Redesigning a minibinder against 3-isopropylmalate dehydrogenase

The target is a stretch of fungal 3-isopropylmalate dehydrogenase, an enzyme of leucine biosynthesis. The binder covers a mixed surface: greasy faces of helices, the edge of a small hydrophobic sheet, and loops carrying charged side chains. The binder is a 92-residue minibinder. Every structure and every binding outcome here is computed by a model; none is measured.

Target sequence: MSAPKKIVVLPGDHVGQEITAEAIKVLKAISDVRSNVKFDFENHLIGGAAIDATGVPLPDEALEASKKADAVLLGAVGGPKWGYR
Starting binder, the first parent sequence: GPPRLVPARTPAGHPAVAVEYPDGSLEILESLNPAYLAIRLAAELKRASSPEERREAFDRFLDEAREFGFDLDLDEEERERVLERIREDLRQ

On the target, I19, E22, A23, K25, V26, A29, I30 and V33 offer a helical surface, mostly greasy with charges at its rim. R34 and V37 lie in the loop beyond it, and A71 to L74 form a strand. The binder meets these with three main parts: helix 1 (around residues 31 to 46), the loop at 70 to 74, and helix 3 (around 78 to 90). Each step below edits the parent sequence, which changes only when an edit is carried forward.

1. Q: Could D89->A cost the binder some of its grip on the target? D89, in helix 3, rests against target K25 and makes a hydrogen bond to it through its own backbone.

A: No, the grip is predicted to stay as before, and the parent sequence is kept. A89 retains both the backbone hydrogen bond and the contact with K25. The acidic side chain therefore seems to add little, probably because the backbone makes the bond.

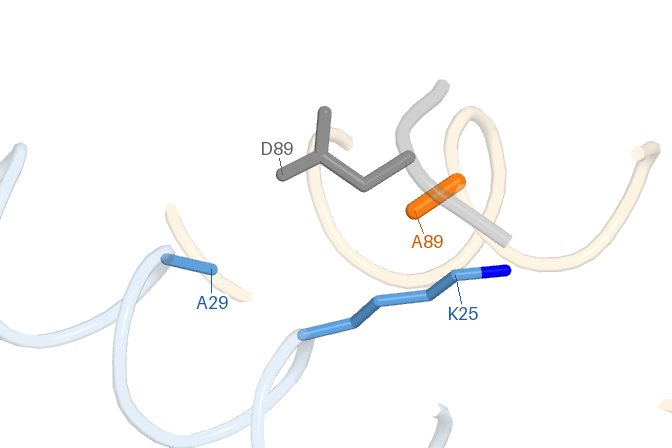
Close-up of D89->A with target residues K25 and A29; the old side chain is gray, the new one orange and the target blue. Each close-up shows one of several predicted models, with close polar atoms joined by dashes; a bond that most other predictions lack is treated as absent in the text.

2. Q: Rate P7->A + A35->R + L72->D as positive, negative, or null for affinity. P7 sits against target W82, and A35 in helix 1 against L73. L72, in the loop, touches I30 and V37 while its backbone bonds to R34.

A: Strongly negative, by prediction, so the parent sequence stands. The model finds no reliable placement for this variant, leaving no new contacts to compare. Putting a charged D72 beside greasy I30 and V37 may contribute, but the three edits can't be separated.

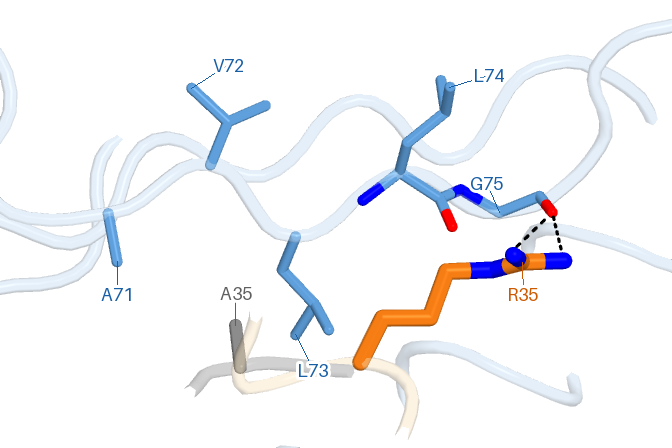
Close-up of A35->R with target residues A71, V72, L73, L74 and G75.

3. Q: Does S31->L + E64->W + D89->W strengthen the binding of the binder to the target? S31, in helix 1, lies lightly against S66 and A69 to V72. E64 has no lasting contact, and D89 holds K25 as in step 1.

A: No, binding is predicted to get weaker, and the parent sequence stays. L31 now presses on V72, and W64 still meets nothing. W89 keeps its contact with K25 but loses the backbone hydrogen bond. The bulk of tryptophan may disturb that spot, though the edits came as a group.

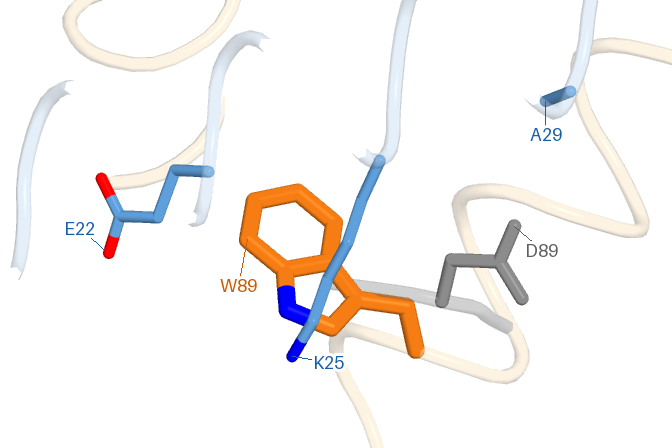
Close-up of D89->W with target residues E22, K25 and A29.

4. Q: Explain how S31->K + N33->V + L72->F changes binding to the target. S31 makes only light contact with S66 and A69 to V72, and N33 has no stable contact. L72 touches I30 and V37, with its backbone bonded to R34.

A: It is predicted to boost binding, and all three edits are carried forward. The K31 side chain hydrogen-bonds to the backbone of K67 and A69 and lies along K67, A69 and D70. V33 still touches nothing. F72 keeps the old contacts and adds F39, while D73 gains a salt bridge with R34. A larger aromatic ring plausibly fills more of the greasy site, but the credit is shared.

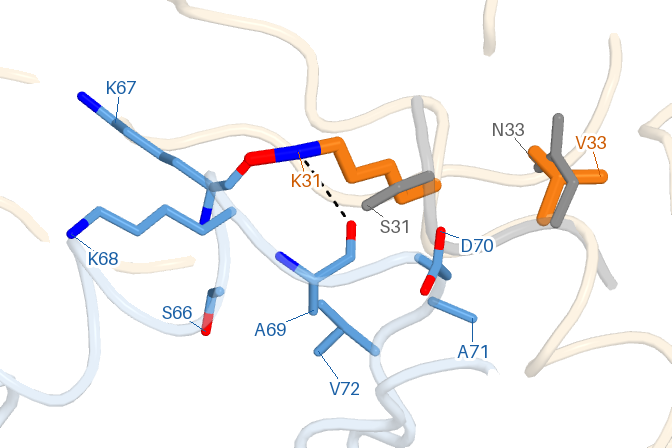
Close-up of S31->K and N33->V with target residues S66, K67, K68, A69, D70, A71 and V72.

5. Q: Could A35->I cost the binder some of its grip on the target? In the new parent sequence, A35 rests against V72 and L73 on the target strand.

A: Yes, the grip is predicted to loosen, and the parent sequence stays. I35 reaches I7, A71 and L73 but gives up V72. More contact does not help here; the larger side chain is probably crowded against the strand.

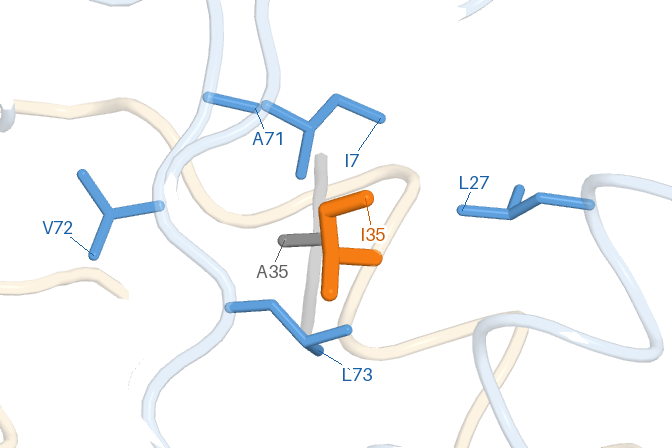
Close-up of A35->I with target residues I7, L27, A71, V72 and L73.

6. Q: Rate Y36->P as positive, negative, or null for affinity. Y36, in helix 1, lies against target V77 and Y84.

A: Null, as far as the model can tell, and the parent sequence is unchanged. P36 has only light contact with V72, L73 and W82. Nearby, V17 gains V72 and L29 gains S66, while L32 and A35 lose V72. These gains and losses may offset one another.

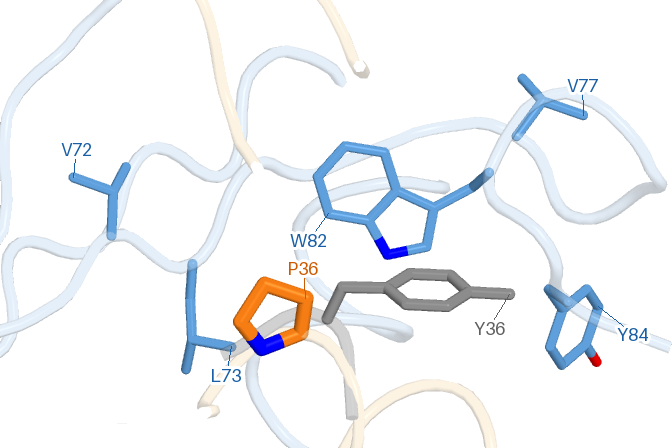
Close-up of Y36->P with target residues V72, L73, V77, W82 and Y84.

7. Q: Does A35->G strengthen the binding of the binder to the target? A35 still sits against V72 and L73, and this edit removes its side chain.

A: Yes, it is predicted to strengthen binding, and G35 joins the parent sequence. G35 itself only grazes A71, V72 and L73. Elsewhere, L41 gains V26 and F70 gains I7 and A71, while A38 loses A23 and I39 loses L73. With isoleucine worse and glycine better, the likely reason is that this spot has little room.

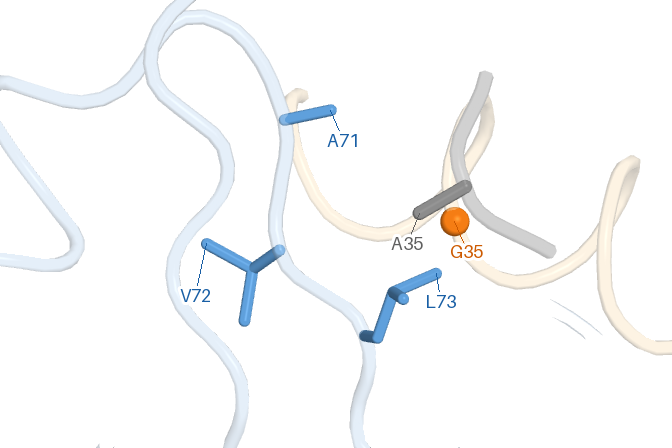
Close-up of A35->G with target residues A71, V72 and L73.

8. Q: Explain how E27->R + K31->E + F72->R changes binding to the target. E27 forms a salt bridge with K67. The K31 side chain bonds to the backbone of A69, and its own backbone bonds to that of V72. F72 covers I30, V37 and F39, with a backbone bond to R34.

A: It is predicted to erode binding severely, so the parent sequence stays. No trustworthy pose emerges, so the new contacts are unknown. R27 would set a positive charge near positive K67, one plausible problem among three edits.

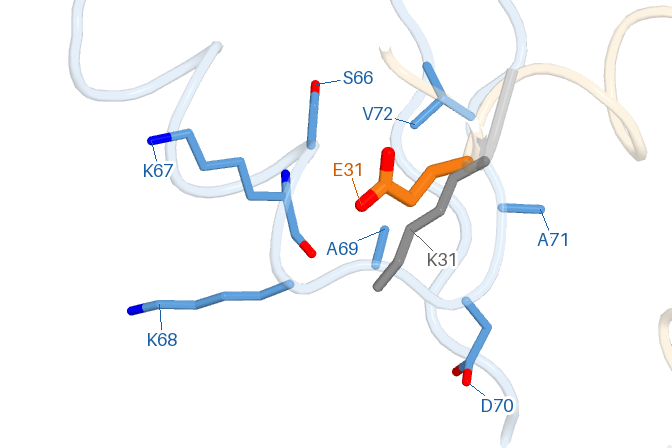
Close-up of K31->E with target residues S66, K67, K68, A69, D70, A71 and V72.

9. Q: Could E78->Q cost the binder some of its grip on the target? E78, in helix 3, touches V33 and forms a salt bridge with R34.

A: No, the grip is expected to hold about as before, and the parent sequence stays. Q78 keeps V33 but, being uncharged, loses the salt bridge. That charge pair appears to matter little to the prediction.

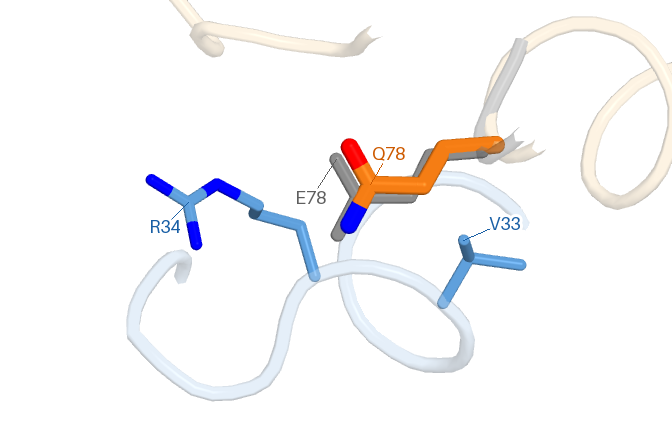
Close-up of E78->Q with target residues V33 and R34.

10. Q: Rate P7->Q + I39->L + F70->V as positive, negative, or null for affinity. P7 rests on W82, I39 on I19, and F70 on K5, I7, D70 and A71.

A: Negative, the model suggests, and the parent sequence stays. Q7 only skims P80, K81 and W82. L39 touches I19, T20 and A23, but V70 has no lasting contact. The smaller valine may be too short to replace phenylalanine, though the edits are not tested singly.

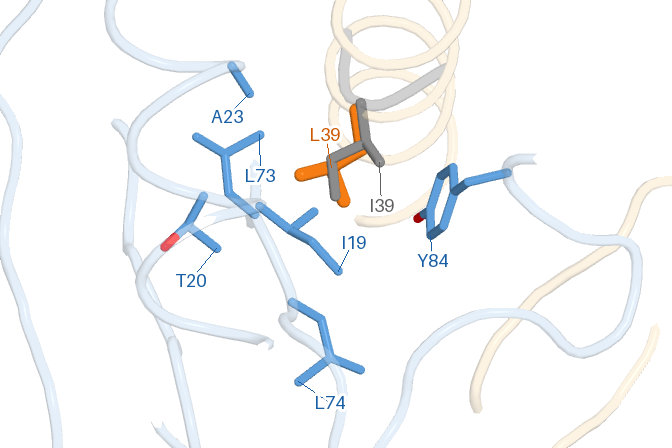
Close-up of I39->L with target residues I19, T20, A23, L73, L74 and Y84.

11. Q: Does L32->Q strengthen the binding of the binder to the target? L32, in helix 1, lies against V72 and L74.

A: Yes, stronger binding is predicted, and Q32 enters the parent sequence. Q32 keeps L74 but drops V72. Around it, K31 and P34 gain A71 and I39 regains L73. The contacts do not clearly show why a polar side chain does better here.

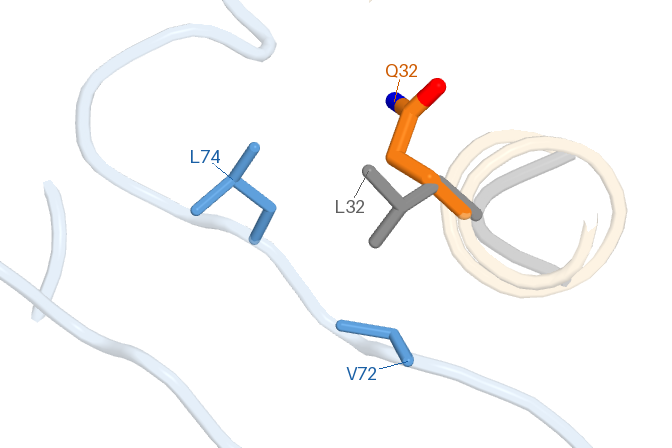
Close-up of L32->Q with target residues V72 and L74.

12. Q: Explain how E78->I changes binding to the target. E78 again touches V33 and pairs with R34, and here a greasy side chain replaces the acid.

A: It is predicted to leave binding as is, and the parent sequence stays. I78 has only slight contact with V33 and R34. As with glutamine, losing the charge pair carries no clear cost.

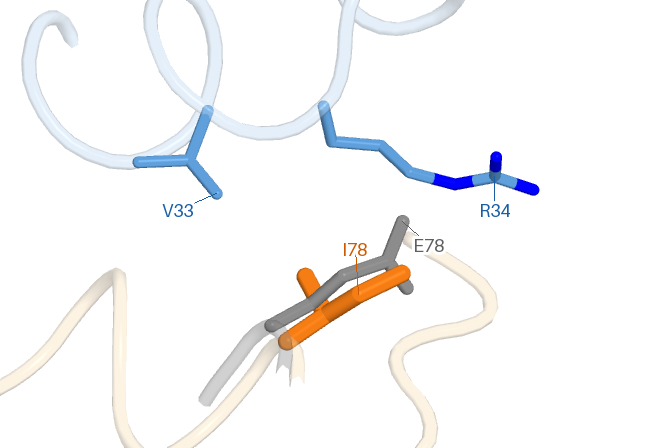
Close-up of E78->I with target residues V33 and R34.

13. Q: Could P34->W cost the binder some of its grip on the target? P34, in helix 1, rests on A71.

A: Yes, a large loss of grip is predicted, and the parent sequence stays. W34 gathers more contacts, touching I7, L27 and A71 and hydrogen-bonding to the backbone of D70. Its bulk probably strains the fit in ways a contact list does not show.

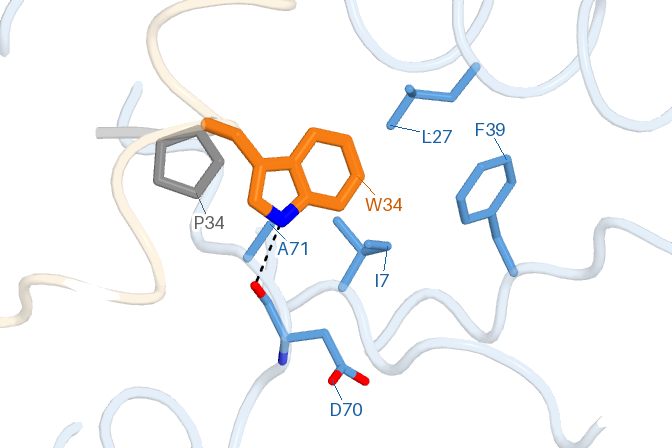
Close-up of P34->W with target residues I7, L27, F39, D70 and A71.

14. Q: Rate F58->W + F61->L + F72->Y as positive, negative, or null for affinity. F58 rests on I30 and F61 only brushes it. F72 covers I30, V37 and F39, with its backbone bonded to R34.

A: Clearly negative, by prediction, and the parent sequence stays. W58 keeps I30, while L61 touches nothing steadily. Y72 keeps only I30, and its backbone bond is gone. F70 also loses D70 and A71. Tyrosine's polar hydroxyl may suit this greasy site poorly, but the blame cannot be assigned to one edit.

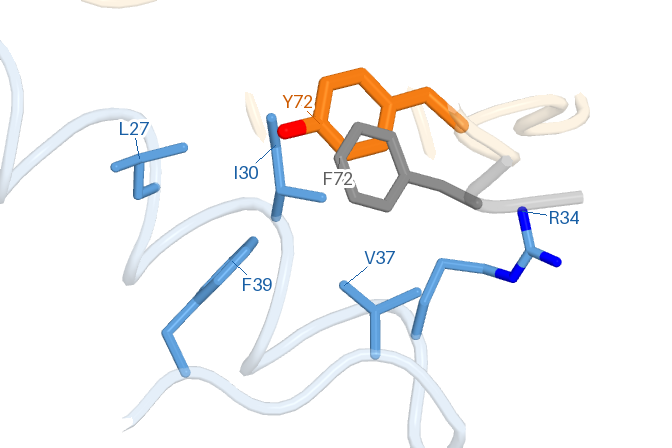
Close-up of F72->Y with target residues L27, I30, R34, V37 and F39.

15. Q: Does P2->N strengthen the binding of the binder to the target? P2, near the start of the chain, touches V56 and P57.

A: No, binding is predicted to stay about the same, and the parent sequence is kept. N2 holds V56 and releases P57, while Q32 gains V77 and Y36 gains Y84. This edge contact seems replaceable.

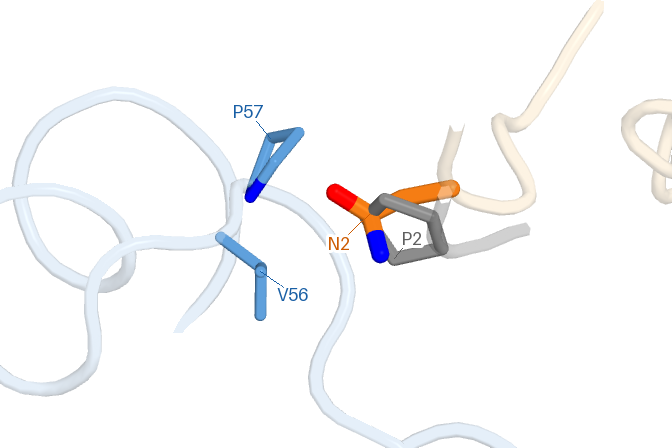
Close-up of P2->N with target residues V56 and P57.

16. Q: Explain how K31->I changes binding to the target. The K31 side chain bonds to the backbone of A69 and lies against D70 and A71. Its backbone also bonds to that of V72.

A: It is predicted to erode binding badly, and the parent sequence stays. I31 makes only loose contact from S66 to V72, and both hydrogen bonds disappear. An isoleucine side chain cannot hydrogen-bond, which probably explains part of the loss.

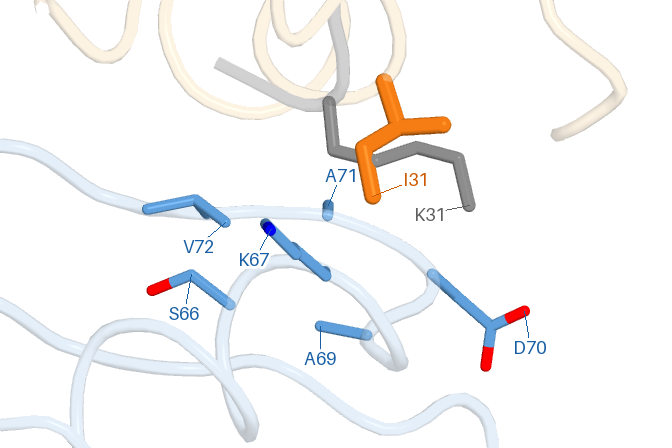
Close-up of K31->I with target residues S66, K67, A69, D70, A71 and V72.

17. Q: Could I39->A cost the binder some of its grip on the target? I39, in helix 1, fits against I19 and L73.

A: Yes, the grip is predicted to loosen, and the parent sequence stays. A39 only grazes I19 and A23, and L41 loses V26. Alanine is probably too small to fill this greasy spot.

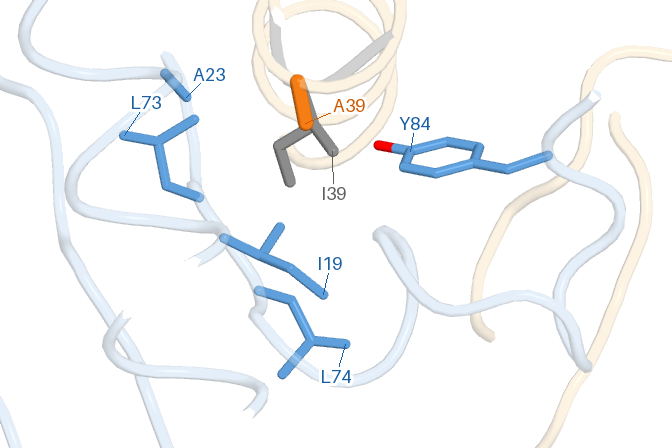
Close-up of I39->A with target residues I19, A23, L73, L74 and Y84.

18. Q: Rate V82->I as positive, negative, or null for affinity. V82, in helix 3, rests on A29, I30 and V33.

A: Null, in the model's estimate, and the parent sequence stays. I82 touches the same three residues, so the slightly larger greasy side chain appears to be an even exchange.

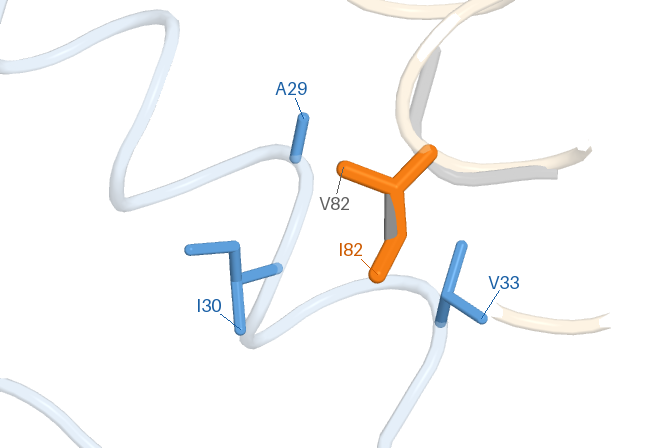
Close-up of V82->I with target residues A29, I30 and V33.

The best design is therefore the parent sequence reached at step 11, with K31, Q32, V33, G35 and F72. It is predicted to bind far better than the starting binder.

Final binder: GPPRLVPARTPAGHPAVAVEYPDGSLEILEKQVPGYLAIRLAAELKRASSPEERREAFDRFLDEAREFGFDFDLDEEERERVLERIREDLRQ

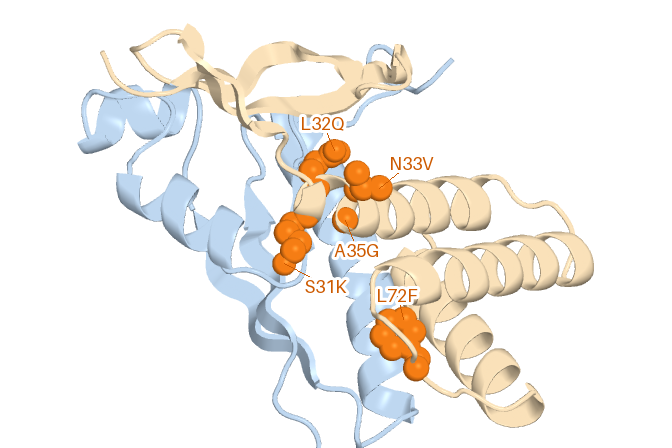
The whole final complex, with the target pale blue, the binder pale orange, and the side chains that differ from the start as orange spheres.

What this target wants from a binder

The predictions favor a lysine at 31, whose side chain can hydrogen-bond to the target backbone near A69. Isoleucine there is costly on its own; leucine and glutamate appear only in losing groups.

Beside the target strand, they favor little bulk at 35, with glycine ahead of alanine and alanine ahead of isoleucine. Tryptophan at 34 is also to be avoided. Glutamine beats leucine at 32, for reasons the contacts leave open.

For the greasy surface, they favor isoleucine over alanine at 39 and phenylalanine at 72, facing I30, V37 and F39. Aspartate, arginine and tyrosine at 72 all fall in losing groups, so their separate costs are unknown. Keeping F70 also looks prudent, on similarly shared evidence.

Other positions look forgiving: 2, 36, 78 and 82 each accept the single edits tried, and 89 accepts alanine. The broader lesson is to judge fit as well as contact: I35 and W34 both touch more of the target, yet both are predicted to bind worse.